# Fitting Two Helices to a Greasy Groove With a Polar Rim

## The site and the starting design

The target is a PA28 C-terminal domain-containing protein (a proteasome activator) from *Pneumocystis*. Its binding site poses a mixed chemical problem. Along two target helices runs a greasy strip: Leu21, Cys25, Val197, Val198 and the ring of Tyr200. Around it sit groups that want polar or charged partners, among them Asp32, Arg193, Asn194 and Gln204. A binder has to cover the strip without stranding the rim.

Target sequence: MDQFKKALVQQIRLRLAETWLSRVCTLTTWLDELASEYVTDDIDQSPLQSTDDFLTTDAGHSKKRRILNTPSNDISPTLSVLKTGQARVKRECFLVLRACDETRILVNLRFPDTPSHTLKVLEDVLSELSQVQTACTTIRASISQYALSRAKALRKTSTVGLSDFAAAAGASAVLEIDEEAVFHLFQHLAQLRNIYVVLYTLLQKHRVLLGL

Starting binder: SEEEREERREERREQRKQLRKLLKVIFLLGKNSDDDAAAALESDDDDVDADDLEKLVKAAEGRKSKNPKRRRLLRMMMEVANEQLRELAAADDD

The binder, a 94-residue minibinder, works through its helices 1 and 4. On helix 1, Leu22, Val25 and Leu28 faced the target's Leu21, Val24, Cys25, Thr28 and Tyr200, while Gln18 and Lys21 hydrogen-bonded to the backbone of the target's Ala17. On helix 4, Leu73, Met76, Met77 and Val80 covered the target's Asn194 through Gln204.

All structures and outcomes here were computed from modelled interfaces, and none was measured. Each trial was built on the incumbent, the best design up to that point.

## Helix 4 and its leading end

Trial 1 combined P68A/L73M/V80L, all on helix 4. The variant was probably much looser than the incumbent, which stayed in place. Before the change, binder Leu73 lay against the target's Asn194 and Val197, and Val80 against Thr201 and Gln204; Pro68 had no steady contact. Afterward, the model gave no reliable placement for any of the three. The larger side chains at 73 and 80 may have crowded the surface, but the trial cannot separate them.

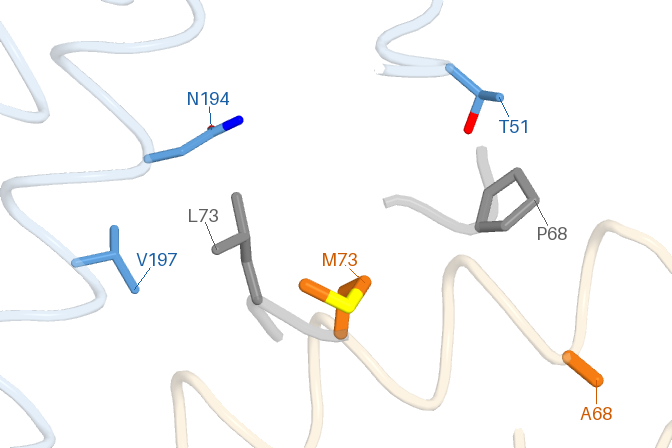
Close-up of L73M and P68A laid onto the earlier design's pose, with old side chains gray, new ones orange and the target's Thr51, Asn194 and Val197 blue. The close-ups each come from a single predicted structure, whose polar contacts are dashed; the discussion ignores those that don't recur across predictions.

Trial 2 joined Q18T on helix 1 to K69H on helix 4. Toward the target, the variant was predicted to be neither stronger nor weaker, so the incumbent stayed. Thr18 lost the hydrogen bond to the target's Ala17 backbone and only grazed Ala17 and Leu21, as expected of a shorter side chain. His69 settled against the target's Thr57, and with a shift in pose, binder Val80 reached Tyr200. These gains may have offset the loss.

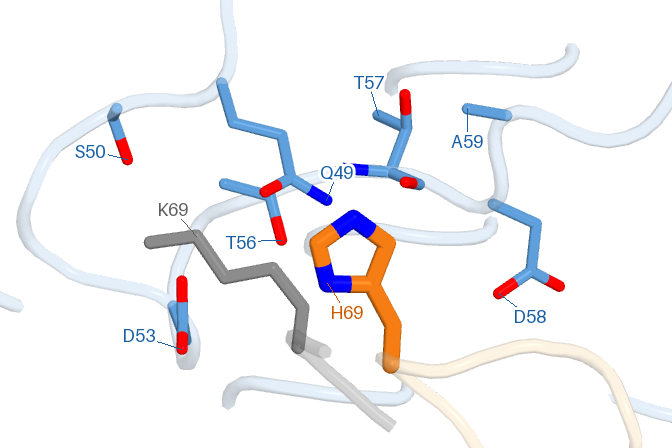
Close-up of K69H near the target's Asp53, Thr56, Thr57 and Asp58.

## The helix 1 stripe

Trial 3 paired K21N with L28V, both on helix 1. Set against the incumbent, the variant was a stronger predicted binder and became the new incumbent. Lys21 had hydrogen-bonded to the target's Ala17 backbone; Asn21 made only light contact with Ala17 and Leu21. Val28 kept Leu28's contacts with the target's Cys25 and Thr28 using a smaller side chain. The pose shifted, bringing Val80 to Tyr200 but costing Gln18 its hydrogen bond. The contacts alone don't explain the gain: two hydrogen bonds went, and Val80's new neighbor had also appeared in trial 2 without a benefit.

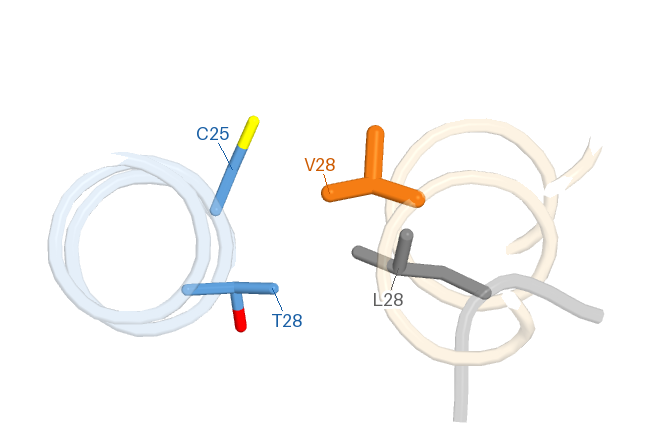
Close-up of L28V beside the target's Cys25 and Thr28.

Trial 4 tested L22I/V28T/A91L, the first two on helix 1 and the last on helix 4. The variant was probably looser than the incumbent, which was kept. Ile22 had a weaker hold on the target's Leu21 and Tyr200 than Leu22 did. Thr28 still lay against Cys25 and Thr28, while residue 91 had no steady contact either way. Gln18 gained hydrogen bonds to the target's Leu16 backbone and to Tyr200, but Leu29 lost Arg193 and Val80 lost Gln204. The likeliest reason is thinner nonpolar cover, though the mutations cannot be ranked.

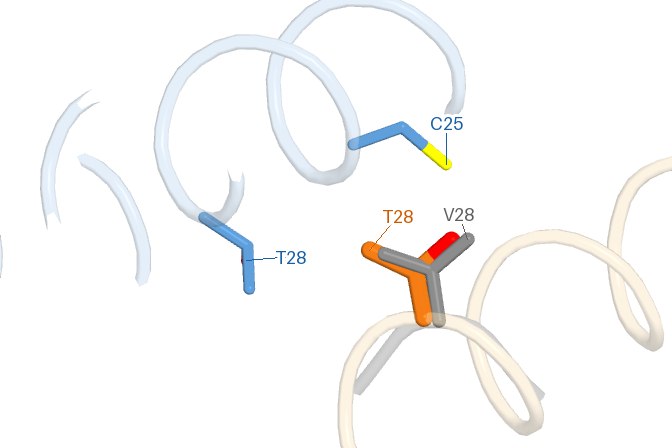
Close-up of V28T beside the target's Cys25 and Thr28.

Trial 5 brought in N21A on helix 1 and K69Q/L73A on helix 4. Toward the target, the variant was predicted to be about as strong as the incumbent, which remained. Ala21 touched the target's Leu21 only lightly, much as Asn21 had. Gln69 made slight new contacts with Ala190, Arg193 and Asn194. Ala73 kept Val197 but gave up Asn194, and Leu29 lost Arg193 as the pose moved. Position 73 apparently did not need a large nonpolar side chain, at least in this combination.

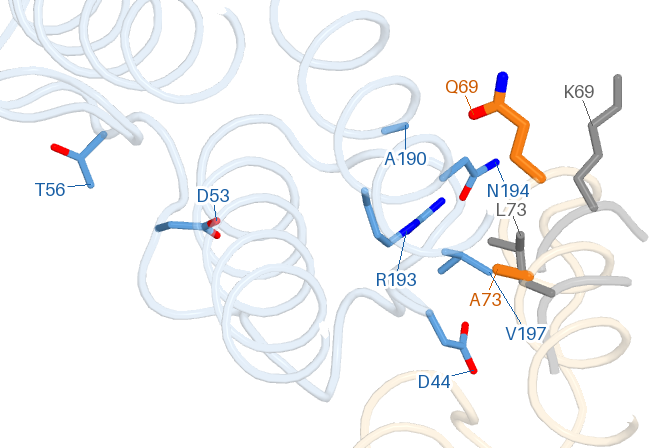
Close-up of K69Q and L73A near the target's Arg193, Asn194 and Val197.

Trial 6 changed three helix 1 positions at once: Q18Y/N21I/L22G. Set against the incumbent, the variant was a far weaker predicted binder, so nothing carried forward. Gln18 had rested on the target's Ala17, Asn21 had lightly touched Ala17 and Leu21, and Leu22 had covered Leu21 and Tyr200. None of the replacements could be placed with confidence. Glycine has no side chain with which to cover Leu21 and Tyr200, a plausible contributor, but the two bulkier neighbors may also have hurt.

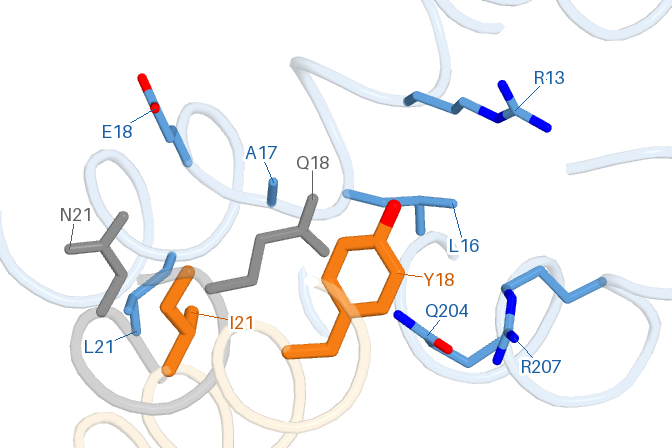
Close-up of Q18Y and N21I near the target's Leu16, Ala17 and Leu21.

## Where the helices meet the target's ends

Trial 7 returned to helix 4 with K69H/V80L. The variant was probably much looser than the incumbent, which held its place. Residue 69 had no steady contact before or after. Leu80 stayed against the target's Tyr200 and Gln204 but lost Thr201, and on helix 1 Leu22 lost Tyr200. Because K69H had been tolerated in trial 2, in an earlier background and with a different partner, V80L is the likelier culprit. Its extra bulk may have disturbed the fit.

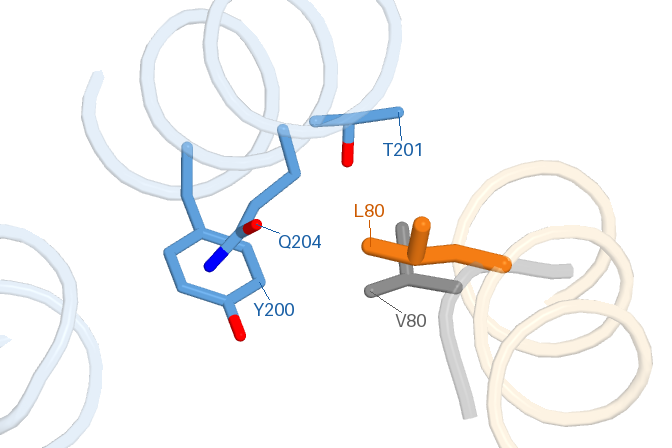
Close-up of V80L near the target's Tyr200, Thr201 and Gln204.

Trial 8 placed E14L and V28W on helix 1. Toward the target, the variant was predicted to be a far weaker binder, and the incumbent stood. Glu14 had only brushed the target's Ala17, whereas Val28 sat firmly against Cys25 and Thr28. Neither new side chain had a dependable position in the model. Tryptophan is much larger than valine, so crowding at position 28 is a reasonable inference, though E14L may have contributed.

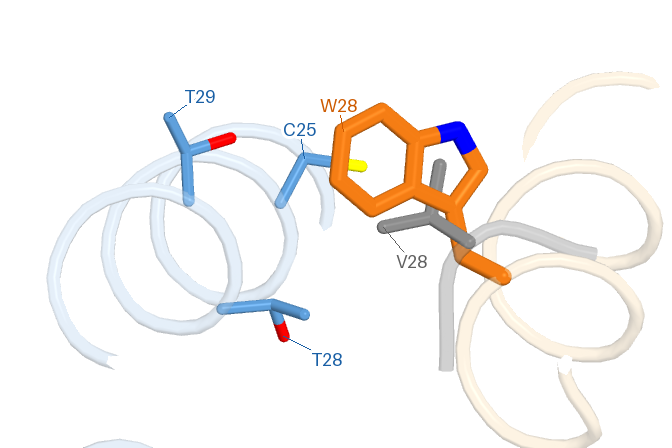
Close-up of V28W near the target's Cys25, Thr28 and Thr29.

Trial 9 set L22R/L29N on helix 1 alongside M76L on helix 4. Set against the incumbent, the variant was a far weaker predicted binder, and it was dropped. Leu22 had covered the target's Leu21 and Tyr200, Leu29 had lain along Arg193, and Met76 had covered Val198 and Thr201. The model could no longer position any of the three replacements reliably. A charged arginine is a poor match for the greasy patch around Leu21, which may be part of the cause.

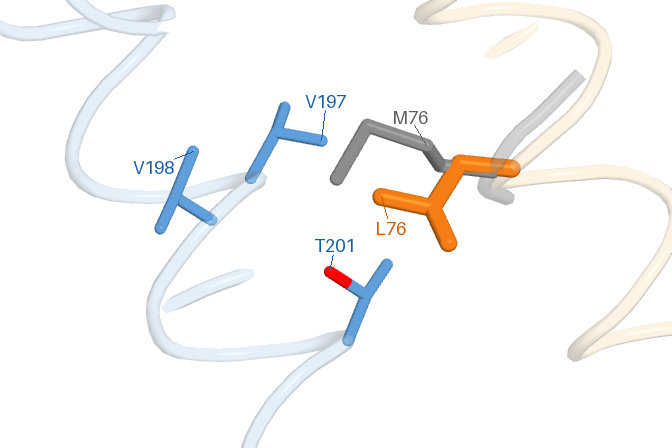
Close-up of M76L laid onto the earlier design's pose, near the target's Val197, Val198 and Thr201.

Trial 10 combined E14Q on helix 1 with M77Y on helix 4. The variant was probably indistinguishable from the incumbent, which stayed. Gln14 lost the faint touch on the target's Ala17. Tyr77 spread from Val197 alone to Leu21, Val24, Val197, Tyr200 and Thr201, and Leu29 gained Val24. Why so much added contact brought no predicted gain is not clear from the contacts.

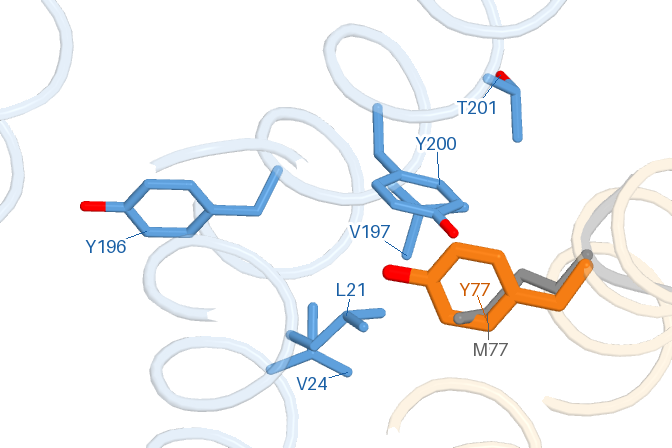
Close-up of M77Y near the target's Leu21, Val24, Val197 and Tyr200.

Trial 11 put M76F and E87N on helix 4. Toward the target, the variant was predicted to be much weaker, so the incumbent was retained. Met76 had been seated on the target's Val198 and Thr201, and Glu87 had formed a salt bridge with Arg207. Neither replacement was placed with confidence. Asparagine carries no charge to pair with Arg207, which may have mattered, as may the rigid ring at 76.

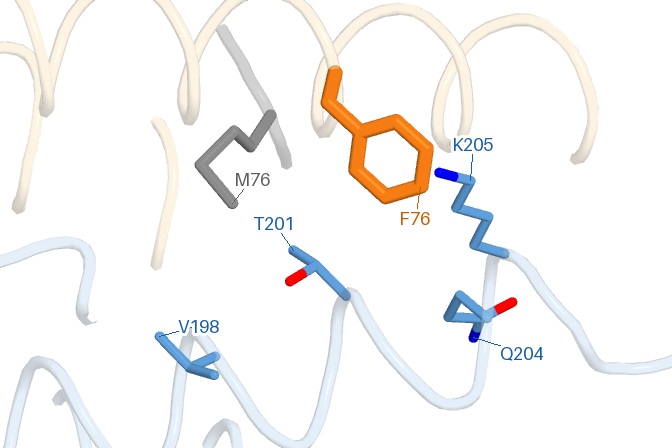
Close-up of M76F near the target's Val198, Thr201 and Gln204.

## The 29 and 73 positions, and their neighbors

Trial 12 tried L29I on helix 1 with L73T on helix 4. Set against the incumbent, the variant was a weaker predicted binder and was set aside. Ile29 exchanged the target's Arg193 for Val24. Thr73 kept Val197 but lost Asn194. Losing Asn194 was not enough to weaken the design in trial 5, so the cause remains open between the two mutations.

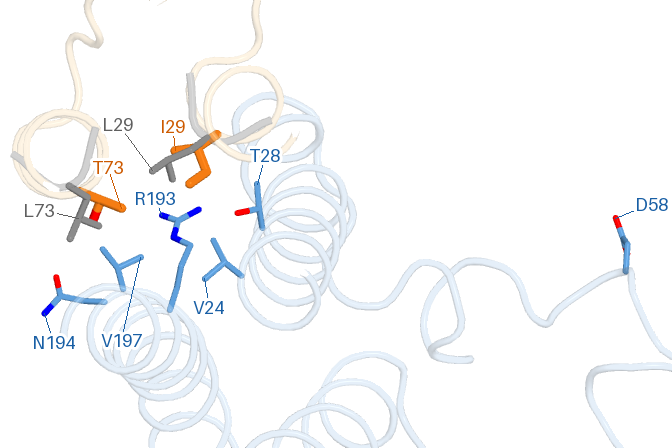
Close-up of L73T and L29I near the target's Val24, Arg193, Asn194 and Val197.

Trial 13 combined D46V in a loop, L53F on helix 3 and K69Q on helix 4. The variant was probably much looser than the incumbent, which went on unchanged. None of the three original residues had steady contact with the target, and none of the replacements had a trustworthy placement. Since K69Q had been tolerated in trial 5, suspicion falls on D46V, L53F or both, but the contacts offer no explanation.

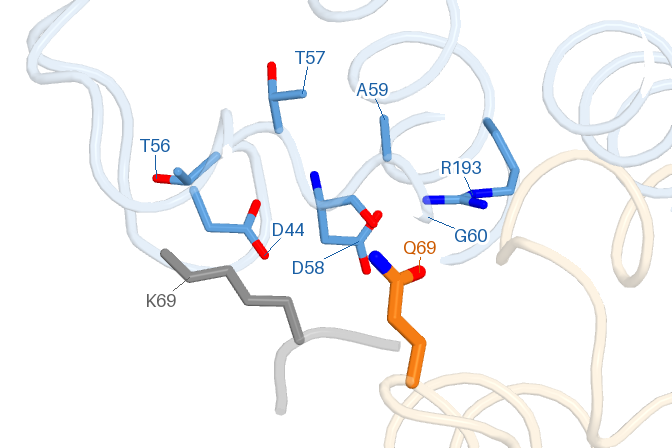
Close-up of K69Q laid onto the earlier design's pose, near the target's Thr57, Asp58 and Arg193.

Trial 14 joined Q18I on helix 1 to M76Y on helix 4. Toward the target, the variant was predicted to be a far weaker binder, and the incumbent was kept. Gln18 had rested on the target's Ala17 and Met76 on Val198 and Thr201; both replacements lost any dependable position. Isoleucine gives up glutamine's polar group, while tyrosine brings a bulky ring. Either could have contributed.

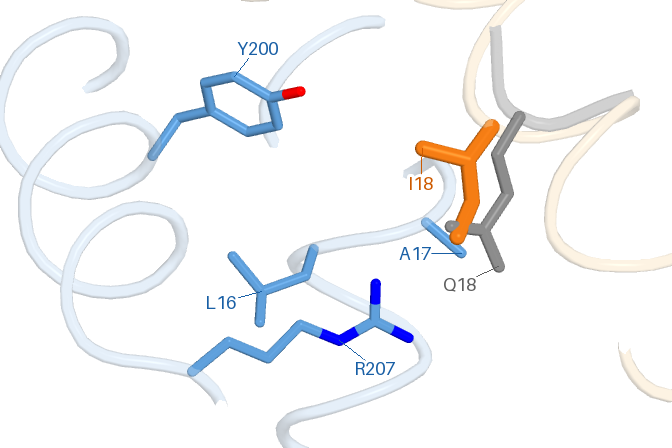
Close-up of Q18I near the target's Leu16, Ala17 and Tyr200.

Trial 15 combined V25A on helix 1 with L73N/M77L on helix 4. Set against the incumbent, the variant was a stronger predicted binder and took its place. Ala25 kept the target's Leu21 but released Val24. Asn73 hydrogen-bonded to Asn194 while still lying against Val197, and Leu77 added Tyr200 to Val197. A polar partner for Asn194 and wider nonpolar cover plausibly helped, but the three shares cannot be divided.

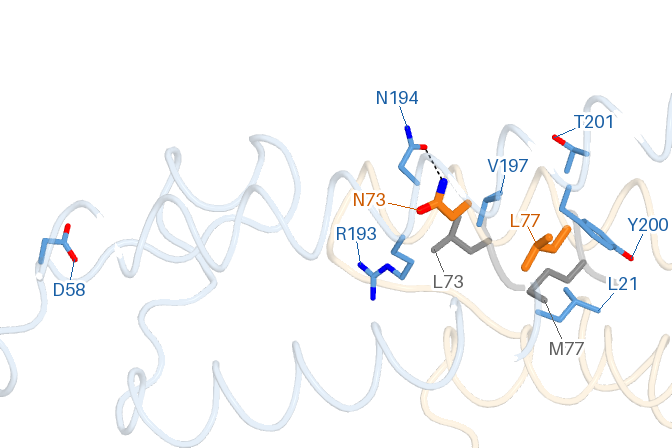
Close-up of L73N and M77L near the target's Asn194, Val197 and Tyr200.

Trial 16 tested L22S on helix 1 with K69L/L77I on helix 4. The variant was probably much looser than the incumbent, which was left as it was. Ser22 hydrogen-bonded to the target's Tyr200 but lost the nonpolar contact with Leu21 and Tyr200. Leu69 gained Asn194, and Ile77 kept Val197 but lost Tyr200. One new hydrogen bond probably did not repay the lost greasy cover.

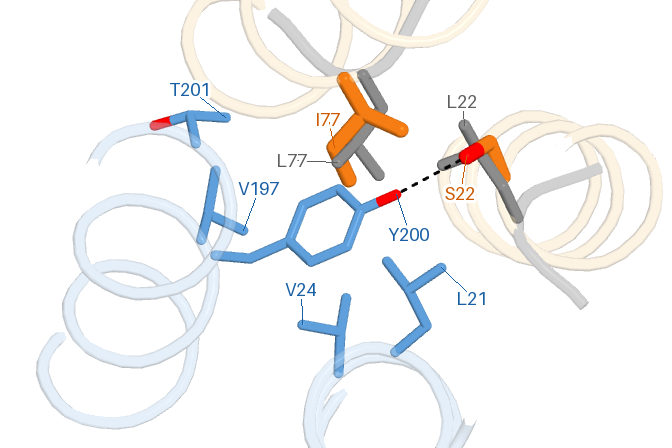
Close-up of L77I and L22S near the target's Leu21, Val197 and Tyr200.

## The final interface

The best design overall was the one from trial 15, carrying K21N/V25A/L28V/L73N/M77L. It was predicted to bind much more strongly than the starting design.

Final binder: SEEEREERREERREQRKQLRNLLKAIFVLGKNSDDDAAAALESDDDDVDADDLEKLVKAAEGRKSKNPKRRRNLRMLMEVANEQLRELAAADDD

In its model, Asn21 hydrogen-bonds to the target's Ala17 backbone, Asn67 to Asp53, and Arg70 forms a salt bridge with Asp32 despite lying near the like-charged Arg193.

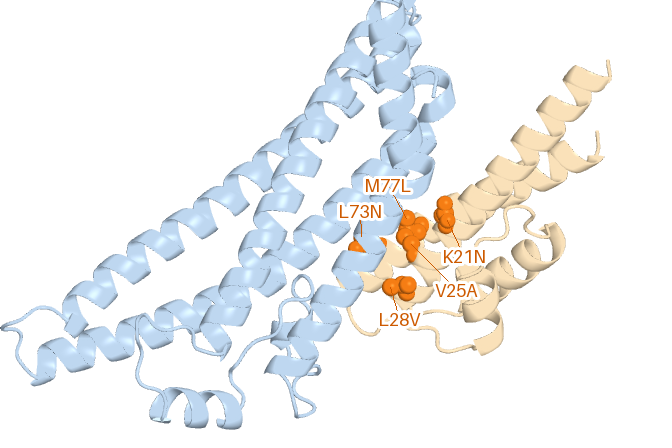
The whole final complex, with the target pale blue, the binder pale orange and the side chains that differ from the start shown as orange spheres.

## What this target wants from a binder

The predictions favor a nonpolar core of leucine at 22, valine at 28, methionine at 76, leucine at 77 and valine at 80. At 22, isoleucine, glycine, arginine and serine all appeared in weaker variants, always with other mutations. At 28, valine kept the contact in a small side chain; threonine and tryptophan came with losses. Every replacement of Met76 (leucine, phenylalanine, tyrosine) sat in a much weaker variant, again in company. Position 77 was more forgiving: methionine and tyrosine served too, while isoleucine came with a large loss.

Around that core, polarity pays where the target can answer it. Asparagine at 73 suits the target's Asn194, and alanine was tolerated there. Asparagine at 21 fits beside Ala17, with alanine again acceptable. Leucine at 29 is best left alone on present evidence.

What to avoid is extra bulk at 28 and 80, and polar or charged groups at 22. Because almost every trial mixed mutations, these are leanings, and single changes would be the way to test them.